Interviewer: The target is a carbonic anhydrase from sordariomyceta, with this sequence: MPSSPTVQELLKRNAQSAKNHEPIPTLTEISQLPAEQQLPMPKWFIVSCCDNRIDPFEILGLEKWDAVVVRSCAGRIAPQMQNLLFLDNVLHFTDVMIMHHTDCSAELFKNDDLRDILKERAPEESATIEELRLPGFDE

The starting minibinder is: MKIIEIFIKDPKSGLPIALRIIKPKEIRKLLKNDLKKLKEVLEYVDSLSKIKYPKDKDFYIIIITN

Designer: Every structure and outcome here is a computed prediction, and none rests on a binding measurement.

Interviewer: What does changing the binder's aspartate 34 to asparagine do to binding?

Designer: Predicted binding is about the same, so we keep the starting design. This loop position makes no steady contact with the target as either residue, which probably explains why its charge matters little.

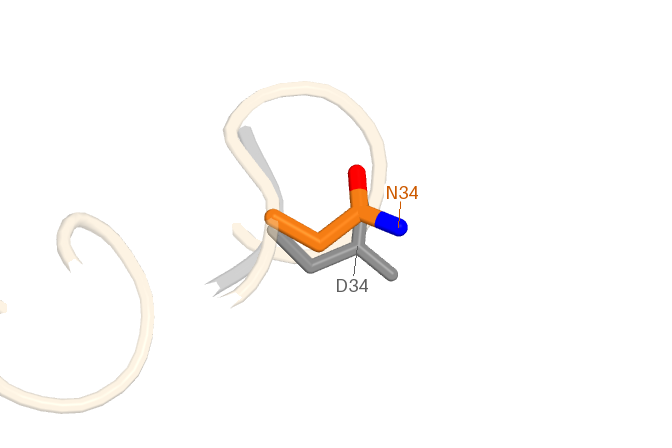
Aspartate 34 to asparagine, with the old side chain gray and the new one orange; target residues, blue in these close-ups, are too distant to appear. The close-ups each come from a single predicted structure, whose polar contacts are dashed; the discussion ignores those that don't recur across predictions.

Interviewer: How do arginine 20 to histidine and leucine 42 to phenylalanine together change binding?

Designer: They leave predicted binding much as it is, and neither is kept. On the binder's second strand, His20 retains the backbone pairing with target Ile98 and packs against it, but loses arginine's hydrogen bond to target His100. On the second helix, Phe42 covers target Ile77, Ala78 and Met81 as leucine does, and also reaches Leu84. Gains and losses may cancel.

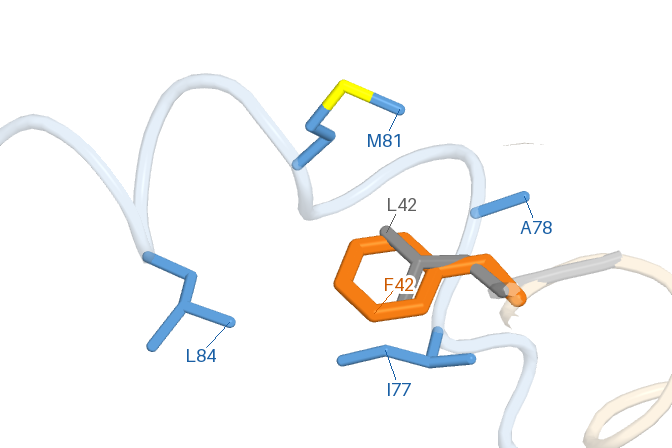
Leucine 42 to phenylalanine, with target Ile77, Ala78, Met81 and Leu84.

Interviewer: Is the leucine 19 to glutamine variant predicted to be the better binder?

Designer: No, it is predicted to be worse, with no reliable placement on the target. The binder's Leu19, on the second strand, rests against target Met97 and Met99. Those greasy side chains offer little to a polar amide, which probably makes glutamine costly to bury.

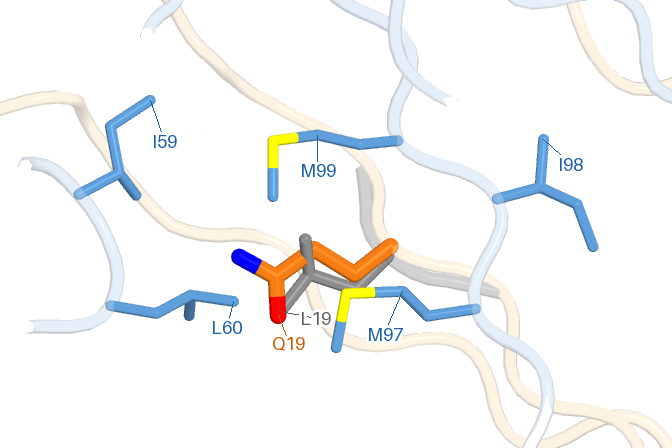
Leucine 19 to glutamine, with target Met97, Ile98 and Met99.

Interviewer: After isoleucine 17 to asparagine, does the binder attach better?

Designer: No, it is expected to attach less well, and its position is again uncertain. Binder Ile17 lies on the same face of the strand as Leu19, against target Met99 and His101. That face seems to need nonpolar side chains.

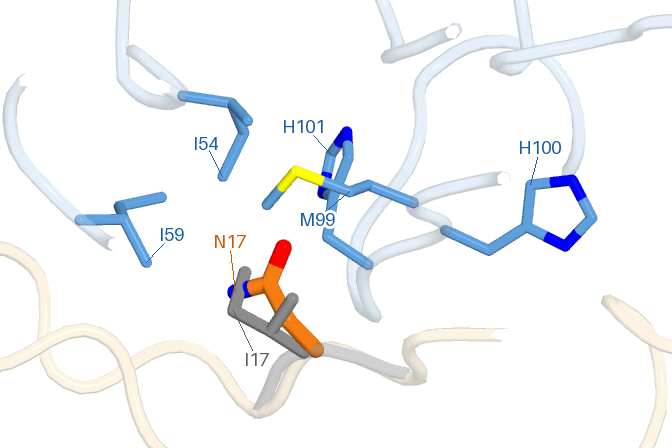
Isoleucine 17 to asparagine, with target Ile54, Ile59, Met99 and His101.

Interviewer: Do alanine 18 to valine and isoleucine 22 to tyrosine undermine the best design so far?

Designer: Yes, predicted binding is weaker. Both strand positions keep their backbone hydrogen bonds, to target His100 and Val96 respectively. Val18 adds packing on His100, and Tyr22 touches Val96 as well as target Ile98. Meanwhile, binder Ser49 and Lys50 lose their packing on target His100 and Phe137. The added bulk may disturb the fit, but I cannot single out either replacement.

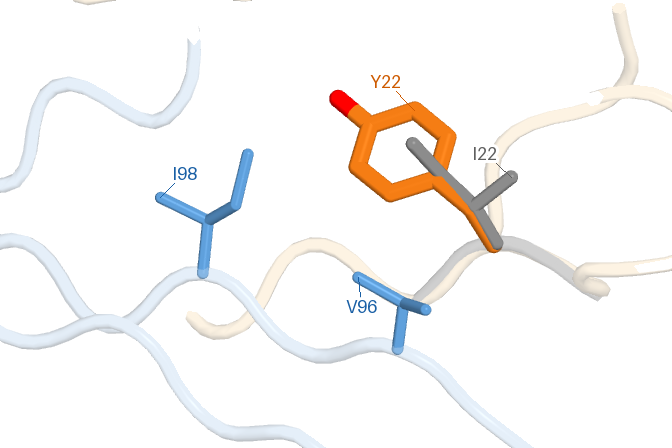
Isoleucine 22 to tyrosine, with target Val96 and Ile98.

Interviewer: Does the isoleucine 22 to leucine variant bind less well than the best design so far?

Designer: No, it is predicted to bind better, and we carry it forward. Like isoleucine, Leu22 pairs with the backbone of target Val96 and packs on Ile98, so the contacts don't explain the gain. Leucine branches farther from the backbone and may fit more comfortably.

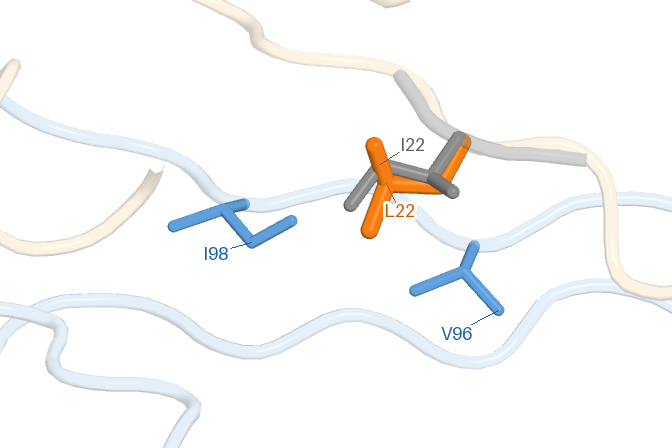
Isoleucine 22 to leucine, with target Val96 and Ile98.

Interviewer: What follows from alanine 18 to leucine with arginine 20 to isoleucine?

Designer: Predicted binding hardly changes, and we keep neither. Both retain their backbone pairing. Leu18 adds packing on target His100, while Ile20 still touches target Ile98 but gives up arginine's hydrogen bond to His100. That bond appears dispensable, at least in this combination.

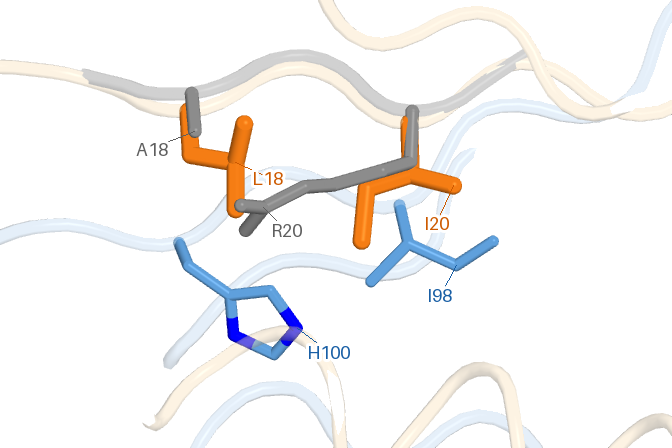
Alanine 18 to leucine and arginine 20 to isoleucine, with target Ile98 and His100.

Interviewer: Briefly, how does isoleucine 17 to leucine affect binding?

Designer: It leaves modelled binding about level, so isoleucine stays. In the best design so far, Ile17 touches target Ile54, Ile59 and Met99, whereas Leu17 touches Ile59 and His101. Given the asparagine result, hydrophobic character seems to matter more here than exact shape.

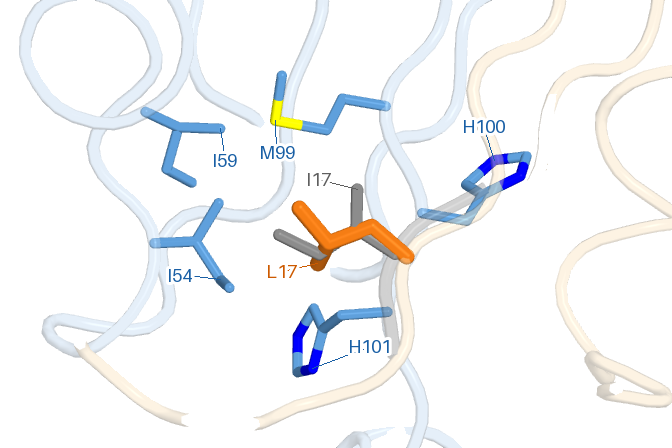
Isoleucine 17 to leucine, with target Ile54, Ile59, Met99 and His101.

Interviewer: Do serine 13 to arginine and arginine 28 to glutamine make a better binder?

Designer: No, the prediction is worse. In a binder loop, Arg13 reaches target Ile59, where serine has no steady contact. On the first helix, Arg28 forms a salt bridge with target Asp88 and a hydrogen bond to the backbone of Phe93, while Gln28 only hydrogen-bonds to Asp88. Losing the charge pair is a plausible cause, though the replacements are not separated.

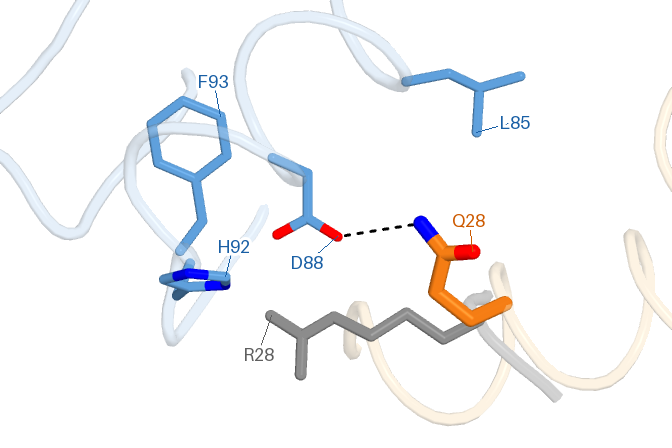
Arginine 28 to glutamine, with target Asp88 and Phe93.

Interviewer: With isoleucine 27 to glycine, does the binder hold on better than before?

Designer: No, its predicted hold is weaker. Ile27, on the binder's first helix, packs against target Val96, and glycine makes no steady contact. Removing the side chain probably leaves a hydrophobic gap, and glycine's flexibility may also loosen the helix.

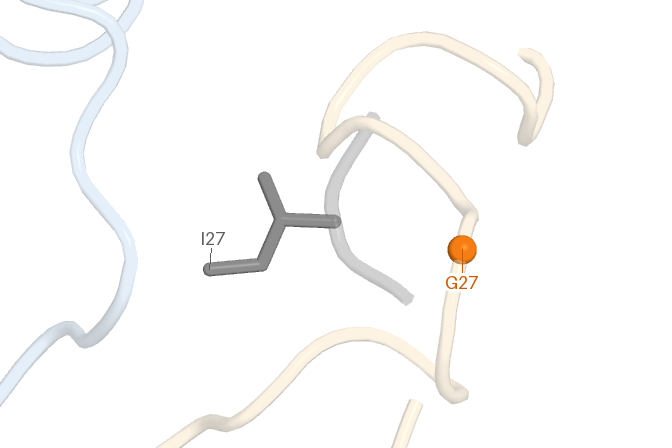
Isoleucine 27 to glycine, with the old binder laid onto the new pose and no target residue near enough to draw.

Interviewer: Do isoleucine 17 to glutamine and leucine 22 to tryptophan undercut what already works?

Designer: Yes, predicted binding is far worse, and no dependable bound arrangement emerges. Glutamine puts a polar group where isoleucine meets target Ile54, Ile59 and Met99, echoing the asparagine variant. Tryptophan puts a large ring where leucine fits against target Ile98. Either or both could be responsible.

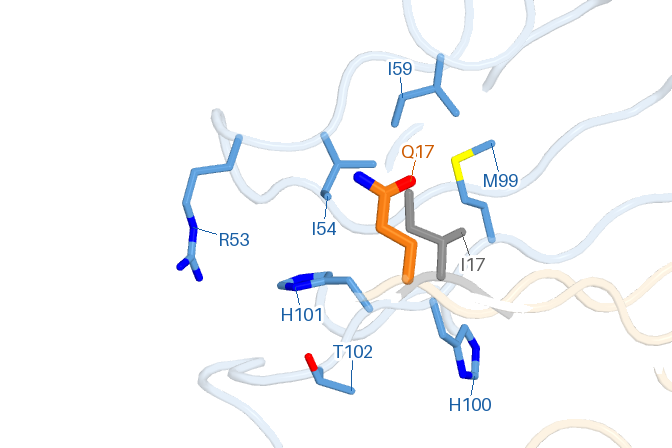
Isoleucine 17 to glutamine, with target Ile54, Ile59 and Met99.

Interviewer: Is the valine 45 to proline variant a weaker binder than the best design so far?

Designer: Yes, it is predicted to be weaker. Val45, on the second helix, packs against target Ile77 and Ile98, while proline only grazes target Phe137. The binder shifts, and its Arg20 and Leu22 also lose their packing on Ile98. Proline cannot donate a helical backbone hydrogen bond, so distortion may spread the damage.

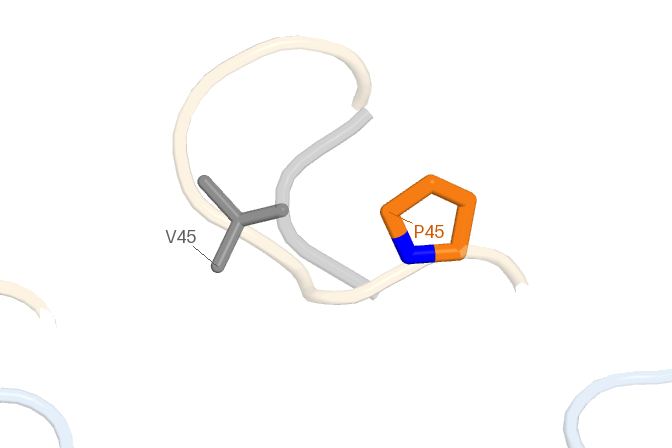
Valine 45 to proline, with the old binder laid onto the new pose and no target residue within drawing range.

Interviewer: What consequence does aspartate 10 to glycine have?

Designer: Essentially none for predicted binding, and aspartate stays. Asp10, on the binder's first strand, leans on target Ile59. Glycine loses that contact, but the neighbouring binder Pro11 picks it up, perhaps compensating.

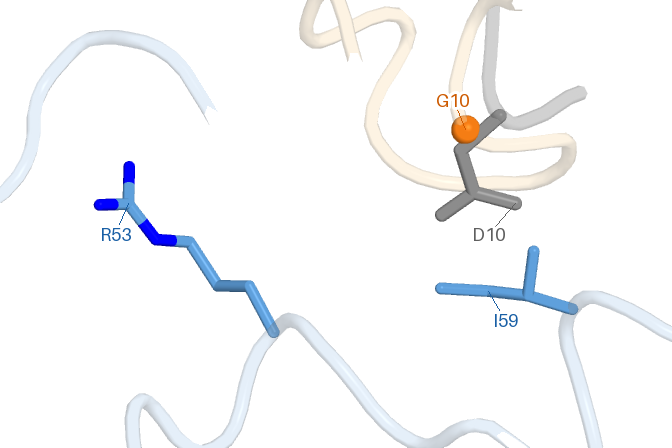
Aspartate 10 to glycine, with target Arg53 and Ile59.

Interviewer: How does binding respond to leucine 38 to glutamate with aspartate 46 to glutamate?

Designer: It erodes sharply in the prediction, leaving no trustworthy pose. Both sit on the second helix. Leu38 packs on target Met81, an unpromising partner for a charge. Asp46 packs on target Arg76 and Ile77 and hydrogen-bonds to the backbone of Ile77 and Ala78, a geometry that longer glutamate may miss. Their shares of the loss are unknown.

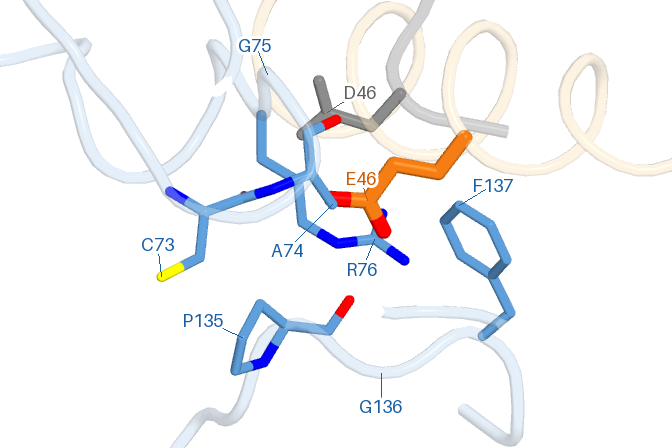
Aspartate 46 to glutamate, laid onto the earlier design's pose, with target Ala74, Gly75, Arg76 and Phe137.

Interviewer: Is the lysine 50 to arginine variant predicted to bind better?

Designer: No, it is predicted to be comparable, so lysine stays. In the loop after the second helix, Lys50 packs on target Phe137 and hydrogen-bonds to its backbone. Arginine bonds to the backbone of target Ala74 instead, and touches Ala74, His100 and Phe137. Binder Ser49 loses its packing on His100 and Phe137, so this looks like an even trade.

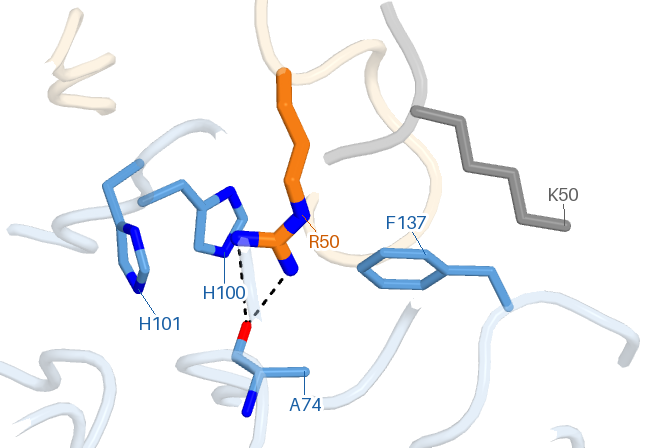
Lysine 50 to arginine, with target Ala74, His100 and Phe137.

Interviewer: After lysine 23 to serine and serine 49 to glycine, does the binder attach better?

Designer: Yes, it is expected to attach better, and both are carried forward. At the end of the second strand, Ser23 gives up lysine's salt bridge with target Asp95. At the end of the second helix, Gly49 only brushes target His100, His101 and Phe137, where serine packs on His100 and Phe137. However, binder Asp46 gains a salt bridge with target Arg76, Lys50 reaches target Glu107, and Ile51 meets target His100. Glycine may let this region settle, but neither replacement earns the credit alone.

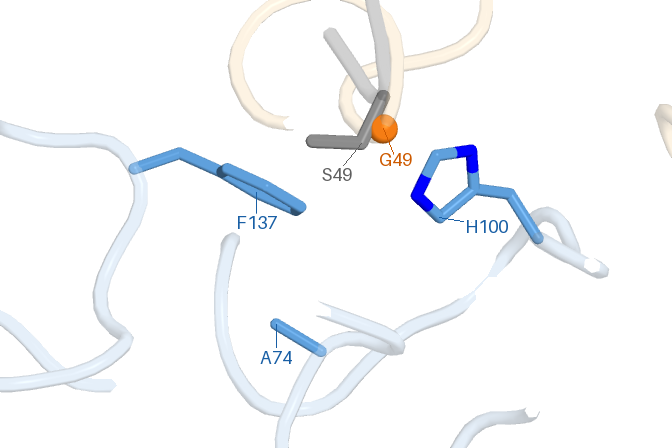
Serine 49 to glycine, with target Ala74, His100 and Phe137.

Interviewer: Do arginine 20 to tryptophan and leucine 22 to tryptophan undermine the best design so far?

Designer: Yes, predicted binding falls a long way, although the backbone pairing survives. Trp20 packs on target Ile98 and His100 but loses the hydrogen bond to His100. Trp22 loses leucine's packing on target Val96 and Ile98, and the binder's salt bridge to target Arg76 disappears. Crowding is plausible: every variant with an aromatic ring at 22 fares worse, though each carries another replacement.

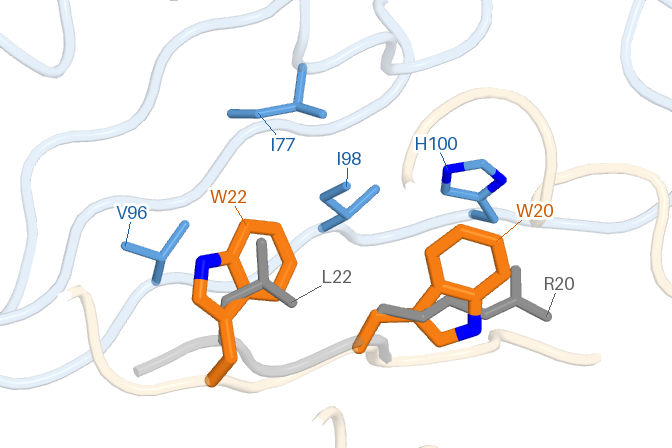
Arginine 20 to tryptophan and leucine 22 to tryptophan, with target Val96, Ile98 and His100.

Interviewer: With proline 16 to asparagine and aspartate 46 to alanine, does it bind less well?

Designer: Yes, far less well by prediction. On the second strand, Asn16 keeps proline's contacts with target Thr102 and adds a hydrogen bond. Ala46 loses the salt bridge with target Arg76 and the bonds to the backbone of Ile77 and Ala78, only skimming Arg76 and Phe137. I suspect that loss, although asparagine could contribute too.

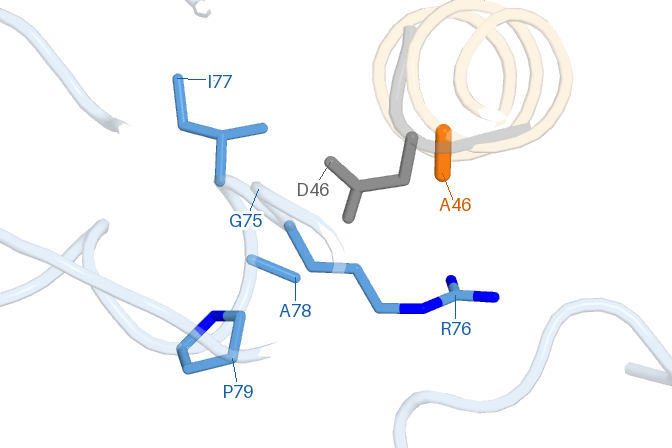
Aspartate 46 to alanine, with target Arg76, Ile77 and Ala78.

Interviewer: What does proline 24 to alanine do to binding?

Designer: Predicted binding becomes stronger, and we keep it. At the start of the first helix, Pro24 packs on target Phe93, Thr94 and Asp95. Alanine retains Phe93 and Thr94 and adds a backbone hydrogen bond with Thr94. Unlike proline, it has a backbone NH to donate, which may extend the strand pairing.

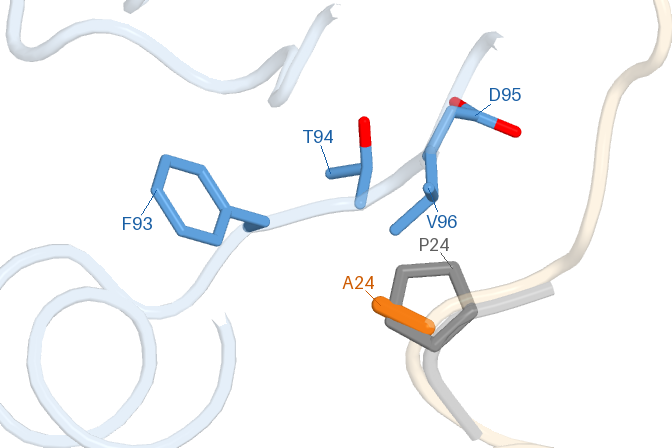
Proline 24 to alanine, with target Phe93, Thr94 and Asp95.

Interviewer: Which design is best overall?

Designer: The one combining isoleucine 22 to leucine, lysine 23 to serine, serine 49 to glycine and proline 24 to alanine. It is predicted to bind far better than the start, with a confidently modelled interface.

Its sequence is: MKIIEIFIKDPKSGLPIALRILSAKEIRKLLKNDLKKLKEVLEYVDSLGKIKYPKDKDFYIIIITN

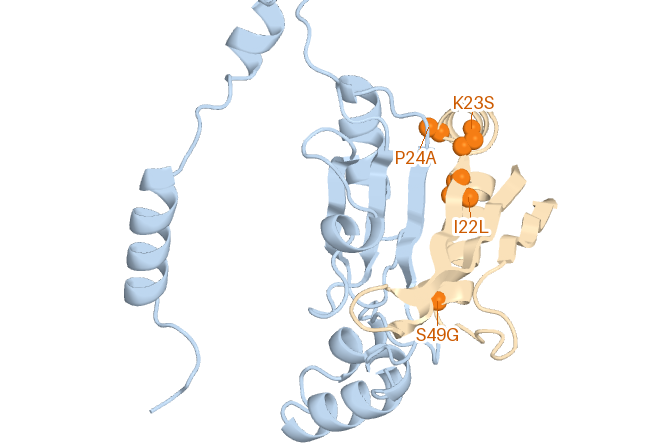
The whole final complex, with the target pale blue, the binder pale orange and side chains that differ from the start as orange spheres.

Interviewer: What does this target want from a binder?

Designer: The predictions favor a strand whose backbone, at binder positions 16, 18, 20 and 22, pairs with target Thr102, His100, Ile98 and Val96, with alanine at 24 adding a bond to Thr94. They favor hydrophobic side chains at 17 and 19, around target Met97 and Met99, and leucine at 22 against Ile98.

On the binder's helices, they favor nonpolar packing from Ile27 on target Val96, and from Leu38, Leu42 and Val45 across target Met81, Ile77 and Ile98. Binder Asp46 beside target Arg76 and binder Arg28 beside target Asp88 look worth keeping, and Ser23 and Gly49 are favored as a pair. The evidence for 23, 28, 38, 46 and 49 comes only from combined replacements.

Binder positions 10, 34 and 50 tolerate the changes tried. The predictions argue against polar residues at 17 or 19, glycine at 27, proline at 45 and, less certainly, aromatic rings at 22 or a charge at 38.